User: The target is an actinomycete acetyltransferase, a ribosomal protein N-acetylase. The site mixes strands bearing nonpolar side chains with loops rich in acidic and polar groups. How does a nanobody cover the greasy parts without stranding the polar ones away from water?

Target sequence: MTTRHIEGPVALSGRSVLLREFTLADLDGVRGLVGDDRVTHFLSFTARSEEQSRELLRTIVEEARRRPRTEYYLAVTPQEQVDPTGSDKVVGITRLQRTHPHSGRLVYAIAHAYQGRGYARDAVRTVLDFAFGQLGLHRVTAAVGPDNRAGLALVERVGFTREGVLRDHVHTNGAWRDSVLYSMLAPEWRTAREA

Starting nanobody: EVQLVESGGGLVQPGGSLRLSCAASGFTFSNANMSWVRQAPGKGLEWVADIIYGSGITYYVDSVKGRFTISRDNAKKSLYLQMNSLRAEDTAVYYCARIKNIVPYNRDIDHRGQGTLVTVSS

Predicted complex (target, then binder):
Amino acid sequence: MTTRHIEGPVALSGRSVLLREFTLADLDGVRGLVGDDRVTHFLSFTARSEEQSRELLRTIVEEARRRPRTEYYLAVTPQEQVDPTGSDKVVGITRLQRTHPHSGRLVYAIAHAYQGRGYARDAVRTVLDFAFGQLGLHRVTAAVGPDNRAGLALVERVGFTREGVLRDHVHTNGAWRDSVLYSMLAPEWRTAREA
Amino acid sequence: EVQLVESGGGLVQPGGSLRLSCAASGFTFSNANMSWVRQAPGKGLEWVADIIYGSGITYYVDSVKGRFTISRDNAKKSLYLQMNSLRAEDTAVYYCARIKNIVPYNRDIDHRGQGTLVTVSS
């Protein structure tokens, strides 16, 4: 098992999405994502004002330049979107945080208008290939709100294993909330992606 | 089918400039990560520059930083490499490449063109 630090840019192709580094030009897409309460209800990184969104984006860009890099925020963009003028659409975000040399934590969100199109599943699978194949991680976790039925179904369909409930795990929107903890191990992913 | 056709190579003196072009067809160009790679006589492929779809973020190998500029025109489905302050060691066949994944120290080339020869000589 080899652990690698990936320094420099990351751009990944899924089946229906492309994942890429954020730039400061992505502010409008980020605002549409992290400024929407329907999306941020279960997130640990929210930014309700334009200035908070700009600060988040600045932090994202800065973290991508750190050495060693431990934060992999990638913009989710659809492959099916064609724009001859060169524009693309940020419809979501993934965050893979290295919490230990061989472990990471995955968070993702898709803008409300683009949910239900398979983008979240494809983004998660694409990030897992990166995490286990390129970064050499052994374990990736995801924490999902117990009332987030779509999120629970997605992580189970991808092949994550339920580990239990984290009581009062996060404080969001003025309340303490539980999370259901899931994990994926590198050998399990190799089997799951082949199926 | 994917086609990438390079042009603009030639003979140039040290310190000179050239602009390479690549015409792309057979795929959604605006959603593709693109690179220039080169192969000097008797050597393997060397990555030169990348440009990320959408955002236009660019990356360069250290030996060309400040001298080369990669760019794209999505409306014309074209990729460019402006090469300034050319040196003898820039002599190579230059290829336009479509890249699946970009990670440090590796580029997943899934298609490349036939190449265009750049010779930098007195």
């Amino acid at each position: 098992m080899t652990t690698r630090h990936i320094e420099g840019p990351v751009a990944l192709s899924g089946r229906s999405v492309l994942l890429r580094e954020f730039t400061l030009a992505d502010l409008d897409g980020v605002r549409g994502l992290v400024g929407d309460d329907r999306v941020t209800h279960f997130l640990s990184f929210t930014a309700r004002s334009e200035e908070q969104s700009r600060e988040l984006l600045r932090t994202i860009v800065e973290e991508a330049r750190r050495r060693p890099r431990t934060e992999y925020y990638l913009a989710v963009t659809p492959q099916e979107q064609v724009d001859p003028t060169g524009s693309d659409k940020v419809v979501g975000i993934t965050r893979l945080q290295r919490t230990h040399p061989h472990s990471g934590r995955l968070v993702y969100a898709i803008a409300h208008a683009y949910q239900g199109r398979g983008y979240a599943r494809d983004a998660v699978r694409t990030v897992l290939d990166f995490a286990f194949g390129q970064l050499g991680l052994h374990r990736v976790t995801a924490a999902v709100g117990p009332d987030n039925r779509a999120g629970l179904a997605l992580v189970e369909r991808v092949g994550f294993t339920r580990e239990g409930v984290l009581r009062d795990h996060v404080h969001t929107n003025g309340a303490w909330r539980d999370s259901v903890l899931y994990s994926m191990l590198a050998p399990e992913w190799r089997t799951a992606r082949e199926a | 089918e994917v086609q990438l056709v390079e042009s603009g190579g030639g003979l140039v003196q040290p310190g000179g400039s050239l602009r390479l072009s690549c015409a792309a067809s057979g795929f959604t160009f605006s959603n593709a990560n693109m690179s220039w790679v080169r192969q000097a006589p008797g050597k393997g492929l060397e990555w030169v520059a990348d440009i990320i779809y959408g955002s236009g973020i660019t990356y360069y190998v250290d030996s060309v930083k400040g001298r080369f500029t990669i760019s794209r025109d999505n409306a014309k489905k074209s990729l460019y490499l402006q090469m300034n302050s050319l040196r003898a060691e820039d002599t190579a066949v230059y290829y336009c490449a479509r890249i699946k994944n970009i990670v440090p120290y590796n580029r997943d080339i899934d298609h490349r063109g036939q190449g265009t020869l750049v010779t930098v000589s007195s």

Expert: We can compare each variant with the working design, meaning the best one so far. Every structure and effect here is a computational prediction, unconfirmed by experiment. Numbering runs sequentially along each chain and follows no antibody scheme.

User: What does G54E do in CDR2?

Expert: It is predicted to be strongly deleterious. G54 lightly contacts target G86 and D88, while the variant has no reliable binding geometry. A carboxylate near target D88 may be repelled, or there may be little room for a side chain.

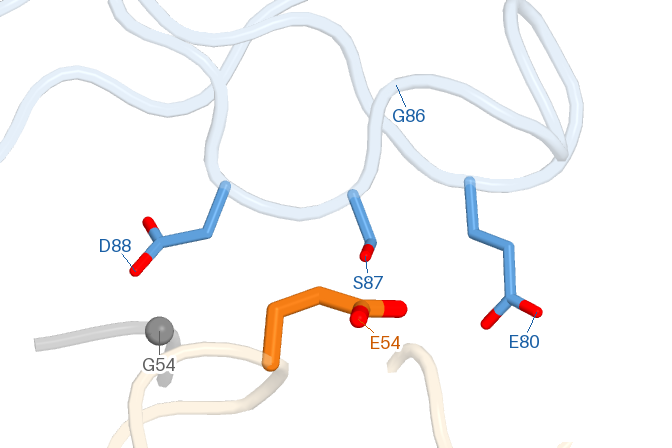
G54E near target E80, G86, S87 and D88, with the old residue gray, the new one orange and target residues blue. Each close-up shows one of several predicted models, with close polar atoms joined by dashes; some don't hold up in repeat predictions, and the text doesn't count them.

User: And N33D in CDR1?

Expert: Predicted affinity decreases. N33 has no consistent target contact and the variant cannot be placed with confidence, so contacts do not explain the loss. With shape nearly conserved, the added negative charge is a plausible cause.

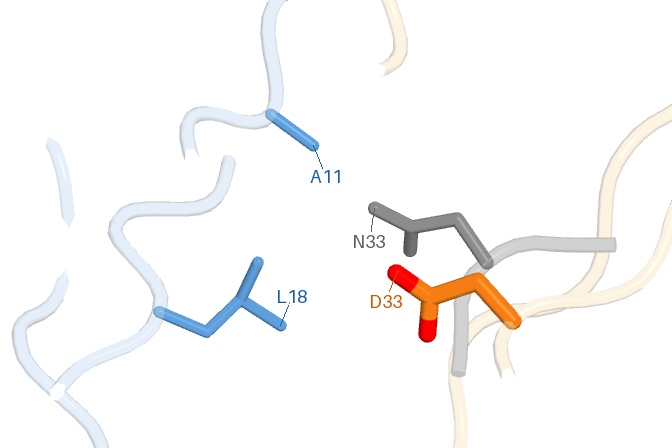
N33D with target A11 and L18.

User: What about K100S in CDR3?

Expert: The modelled interface deteriorates. K100 hydrogen-bonds to target S13 through its backbone, which serine could also do, yet the variant's placement is uncertain. The lysine side chain may matter indirectly, through charge or loop shape.

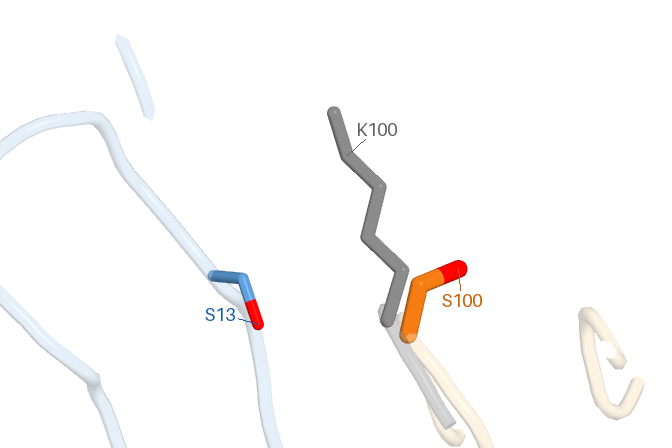
K100S beside target S13.

User: How does Y53F+N101M fare?

Expert: The pair is predicted to be deleterious. Y53 rests against target L18, while N101 contacts target L12 and hydrogen-bonds to the backbone of target S13. The variant has no dependable pose. Methionine cannot donate asparagine's side-chain hydrogen bond, but the tyrosine hydroxyl disappears too, so the cause is unresolved.

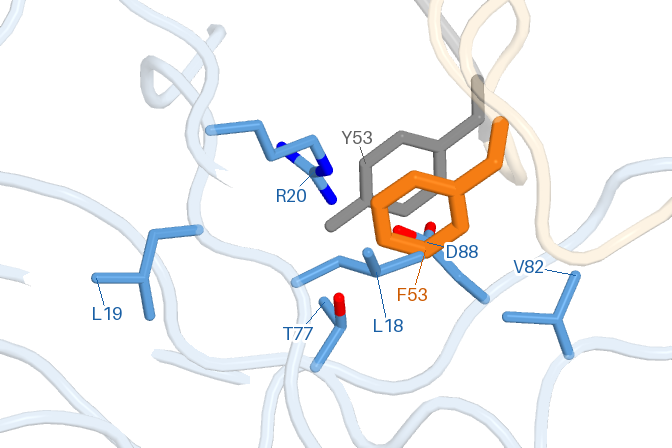
Y53F among target L18, R20, V82 and D88.

User: What happens with I52E+P104T?

Expert: Predicted affinity decreases sharply. I52 grazes target A11 and P104 lies against target I6, E7 and G8, but the new contacts are uncertain. Burying a charge near alanine could be costly, as could reshaping CDR3, and this pair does not separate the two.

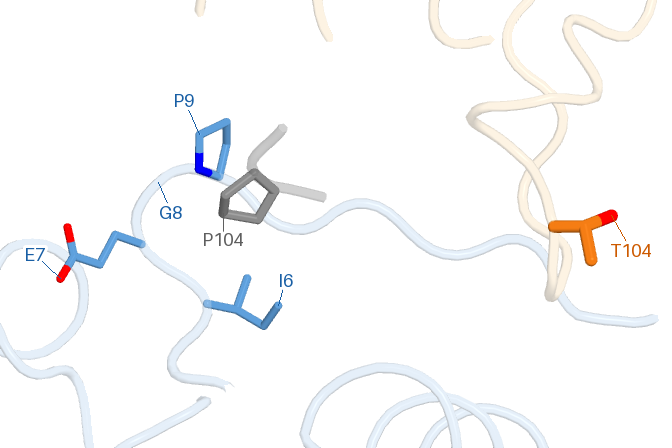
P104T overlaid on the working design's pose, with target I6, E7, G8 and P9.

User: And N31L+S55Y?

Expert: This variant is predicted to be deleterious. N31 in CDR1 just reaches target Q81, and S55 in CDR2 skims target R20 and D88. No trustworthy arrangement emerges after mutation. Greasier side chains may suit these polar surroundings poorly.

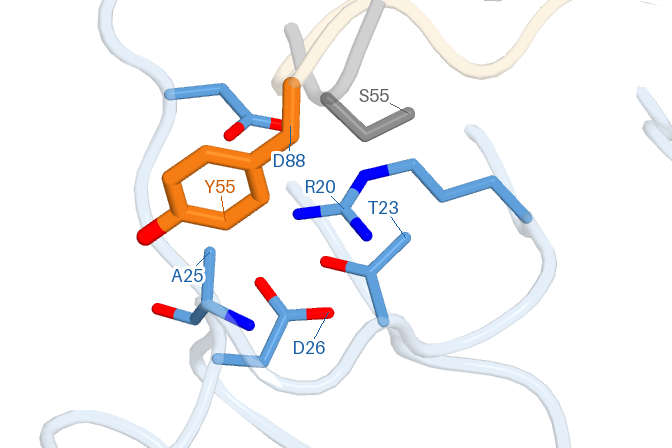
S55Y overlaid on the working design's pose, near target R20, T23, D26 and D88.

User: What follows from I57K+Y59F?

Expert: The modelled interface deteriorates severely. In CDR2, I57 sits against target T23 and Y59 against target P9, whereas the variant lacks a convincing pose. Exchanging a branched hydrocarbon for a charge may spoil packing, though the lost hydroxyl could also contribute.

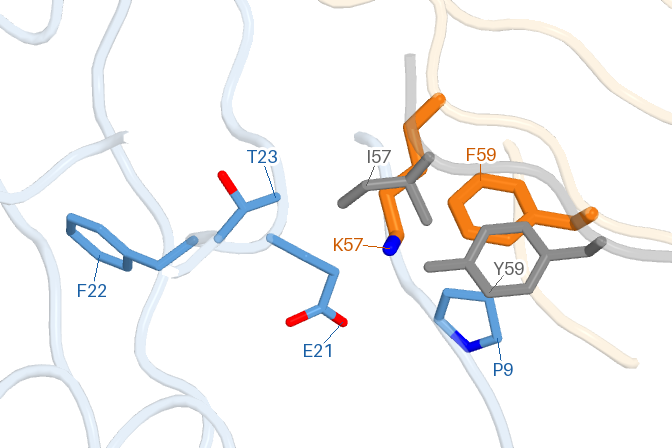
I57K+Y59F with target P9, E21, F22 and T23.

User: What does P104G do?

Expert: Predicted affinity increases greatly, and this becomes the working design. Proline's packing against target I6, E7 and G8 gives way to a main-chain hydrogen bond between G104 and target P9. Binder V103 also gains contact with target I6. Proline has no backbone NH, so glycine probably supplies both a donor and the flexibility to aim it.

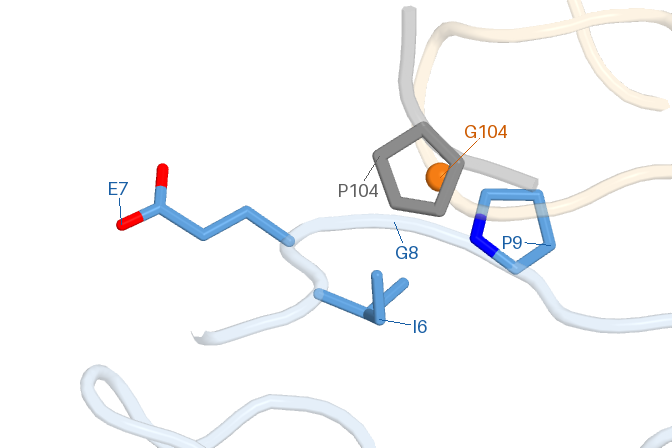
P104G beside target I6, E7, G8 and P9.

User: How about G54Q+G104S?

Expert: Together they are predicted to be deleterious. S104 keeps the bond to target P9 and adds one to the backbone of target E7. Binder position 54 exchanges faint contacts with target S87 and D88 for equally faint ones with target Q81 and V82. Either mutation could be responsible, and an extra hydrogen bond evidently guarantees no gain.

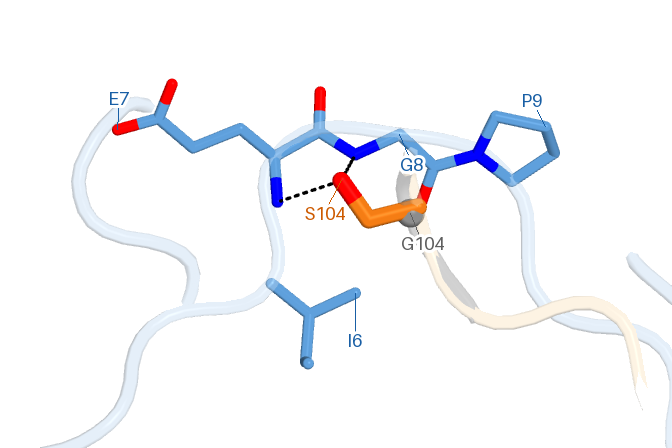
G104S with target I6, E7, G8 and P9.

User: And I102F in CDR3?

Expert: There is a large decrease in predicted affinity. I102 nestles against target P9 and A11 and pairs its backbone with the latter. Phenylalanine retains both interactions with target A11 but loses target P9, suggesting that a flat ring fits here less well than a branched aliphatic chain.

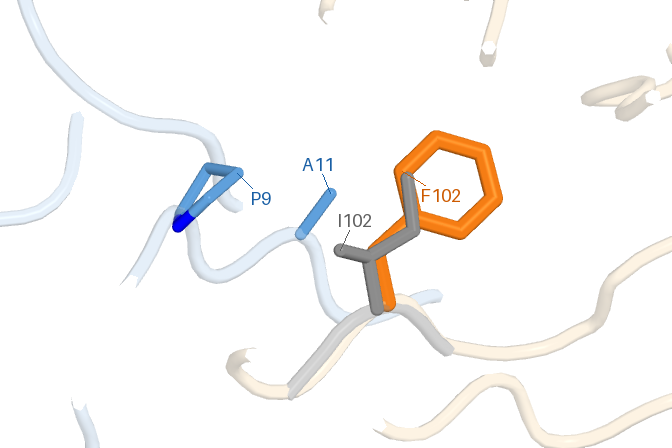
I102F beside target P9 and A11.

User: What is the effect of G104V?

Expert: The modelled interface deteriorates badly. Where glycine bonds to the backbone of target P9, valine leaves the binder without a reliable placement. Valine also has an NH, so its branched bulk or restricted backbone angles probably hinder the close approach.

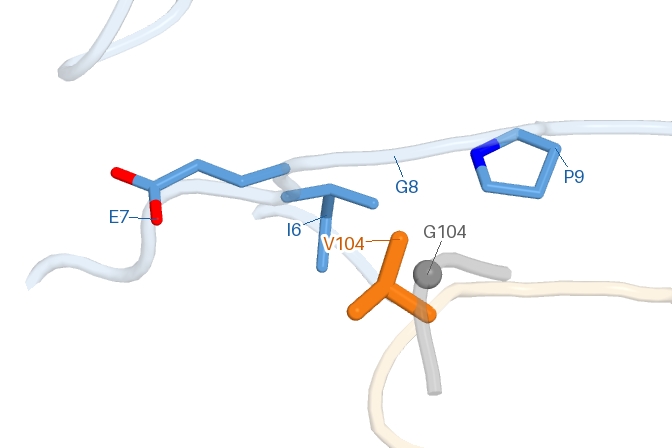
G104V near target I6, E7, G8 and P9.

User: What about I99V+Y105K in CDR3?

Expert: The pair is predicted to be strongly beneficial, and both join the working design. Contacts do not explain why: binder position 99 has no steady partner before or after, and position 105 only brushes target E7 either way. Lysine may complement that acid, or valine may help the loop settle, but neither can be credited alone.

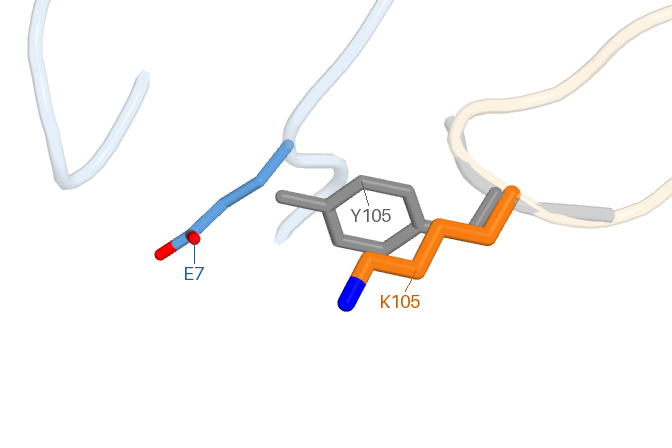
Y105K beside target E7.

User: How does Y59V compare?

Expert: Predicted affinity decreases. Valine still contacts target P9, but the binder shifts. N31 gains target L18 and I52 gains target P9 and A11, while Y53, I57 and I102 lose their packing with target Q79, R20 and P9, respectively. The larger tyrosine may hold a more favorable orientation.

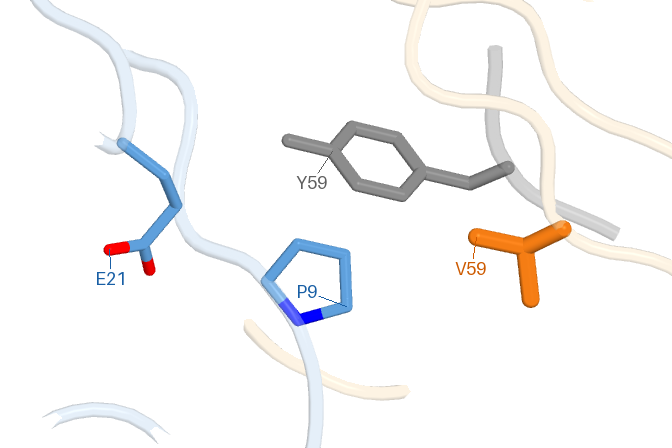
Y59V with target P9 and E21.

User: And Y53A?

Expert: The modelled interface improves, so the working design takes this mutation. Tyrosine leans on target L18 and Q79, whereas alanine scarcely reaches target L18. Binder N31 now packs against target Q79 and hydrogen-bonds to the backbone of target E80, and V103 gains target F130. Removing the ring plausibly lets CDR1 approach the polar loop.

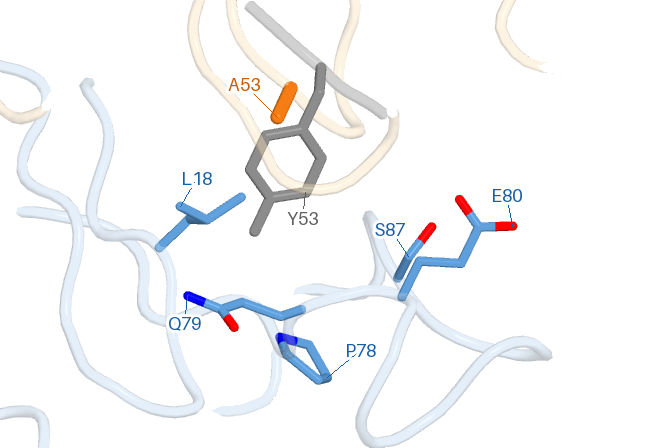
Y53A among target L18, Q79, E80 and S87.

User: What does K100A+N101W do?

Expert: It is predicted to be deleterious. A100 preserves lysine's backbone bonds to target S13. W101 keeps contact with target L12 and reaches target Q134, and binder I52 gains target R20, but asparagine's bond to the target S13 backbone is gone. The added packing may not repay the loss of that bond or of the lysine side chain.

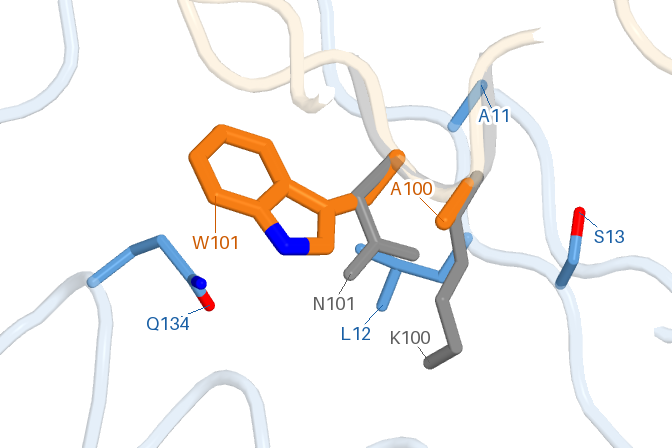
K100A+N101W with target A11, L12, S13 and Q134.

User: Which design ranks highest overall?

Expert: The one carrying Y53A+I99V+P104G+Y105K, whose interface is confidently modelled and predicted to be far better than the starting one.

Its sequence: EVQLVESGGGLVQPGGSLRLSCAASGFTFSNANMSWVRQAPGKGLEWVADIIAGSGITYYVDSVKGRFTISRDNAKKSLYLQMNSLRAEDTAVYYCARVKNIVGKNRDIDHRGQGTLVTVSS

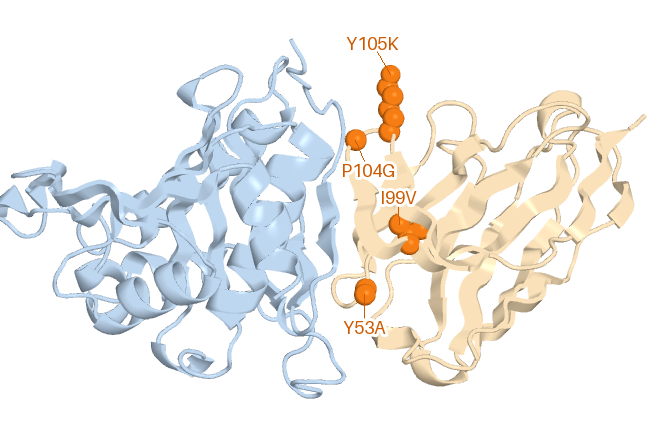
The whole final complex, with the target pale blue, the binder pale orange and side chains that differ from the start as orange spheres.

User: So what does this target want from a binder?

Expert: The predictions favor a CDR3 whose backbone pairs with the target's, joining binder K100, I102 and G104 to target S13, A11 and P9. They favor lysine at 100, a branched aliphatic chain at 102 and glycine at 104, with V99 and K105 supported only as a pair. N101 offers a hydrogen-bonding amide, and V103 covers target I6, F130 and Q134.

In CDR2, small residues are preferred at 53 and 54, and tyrosine at 59 against target P9, while S55 and I57 meet target R20. Polar T28, S30 and N31 in CDR1 engage the target's Q79 to Q81 loop.

The predictions disfavor acids at binder positions 33 and 54, phenylalanine at 102, proline or valine at 104, and shrinking 59 to valine. Replacing N101 with a hydrophobic residue or I57 with a charged one also looks unfavorable, though that evidence comes only from paired mutations.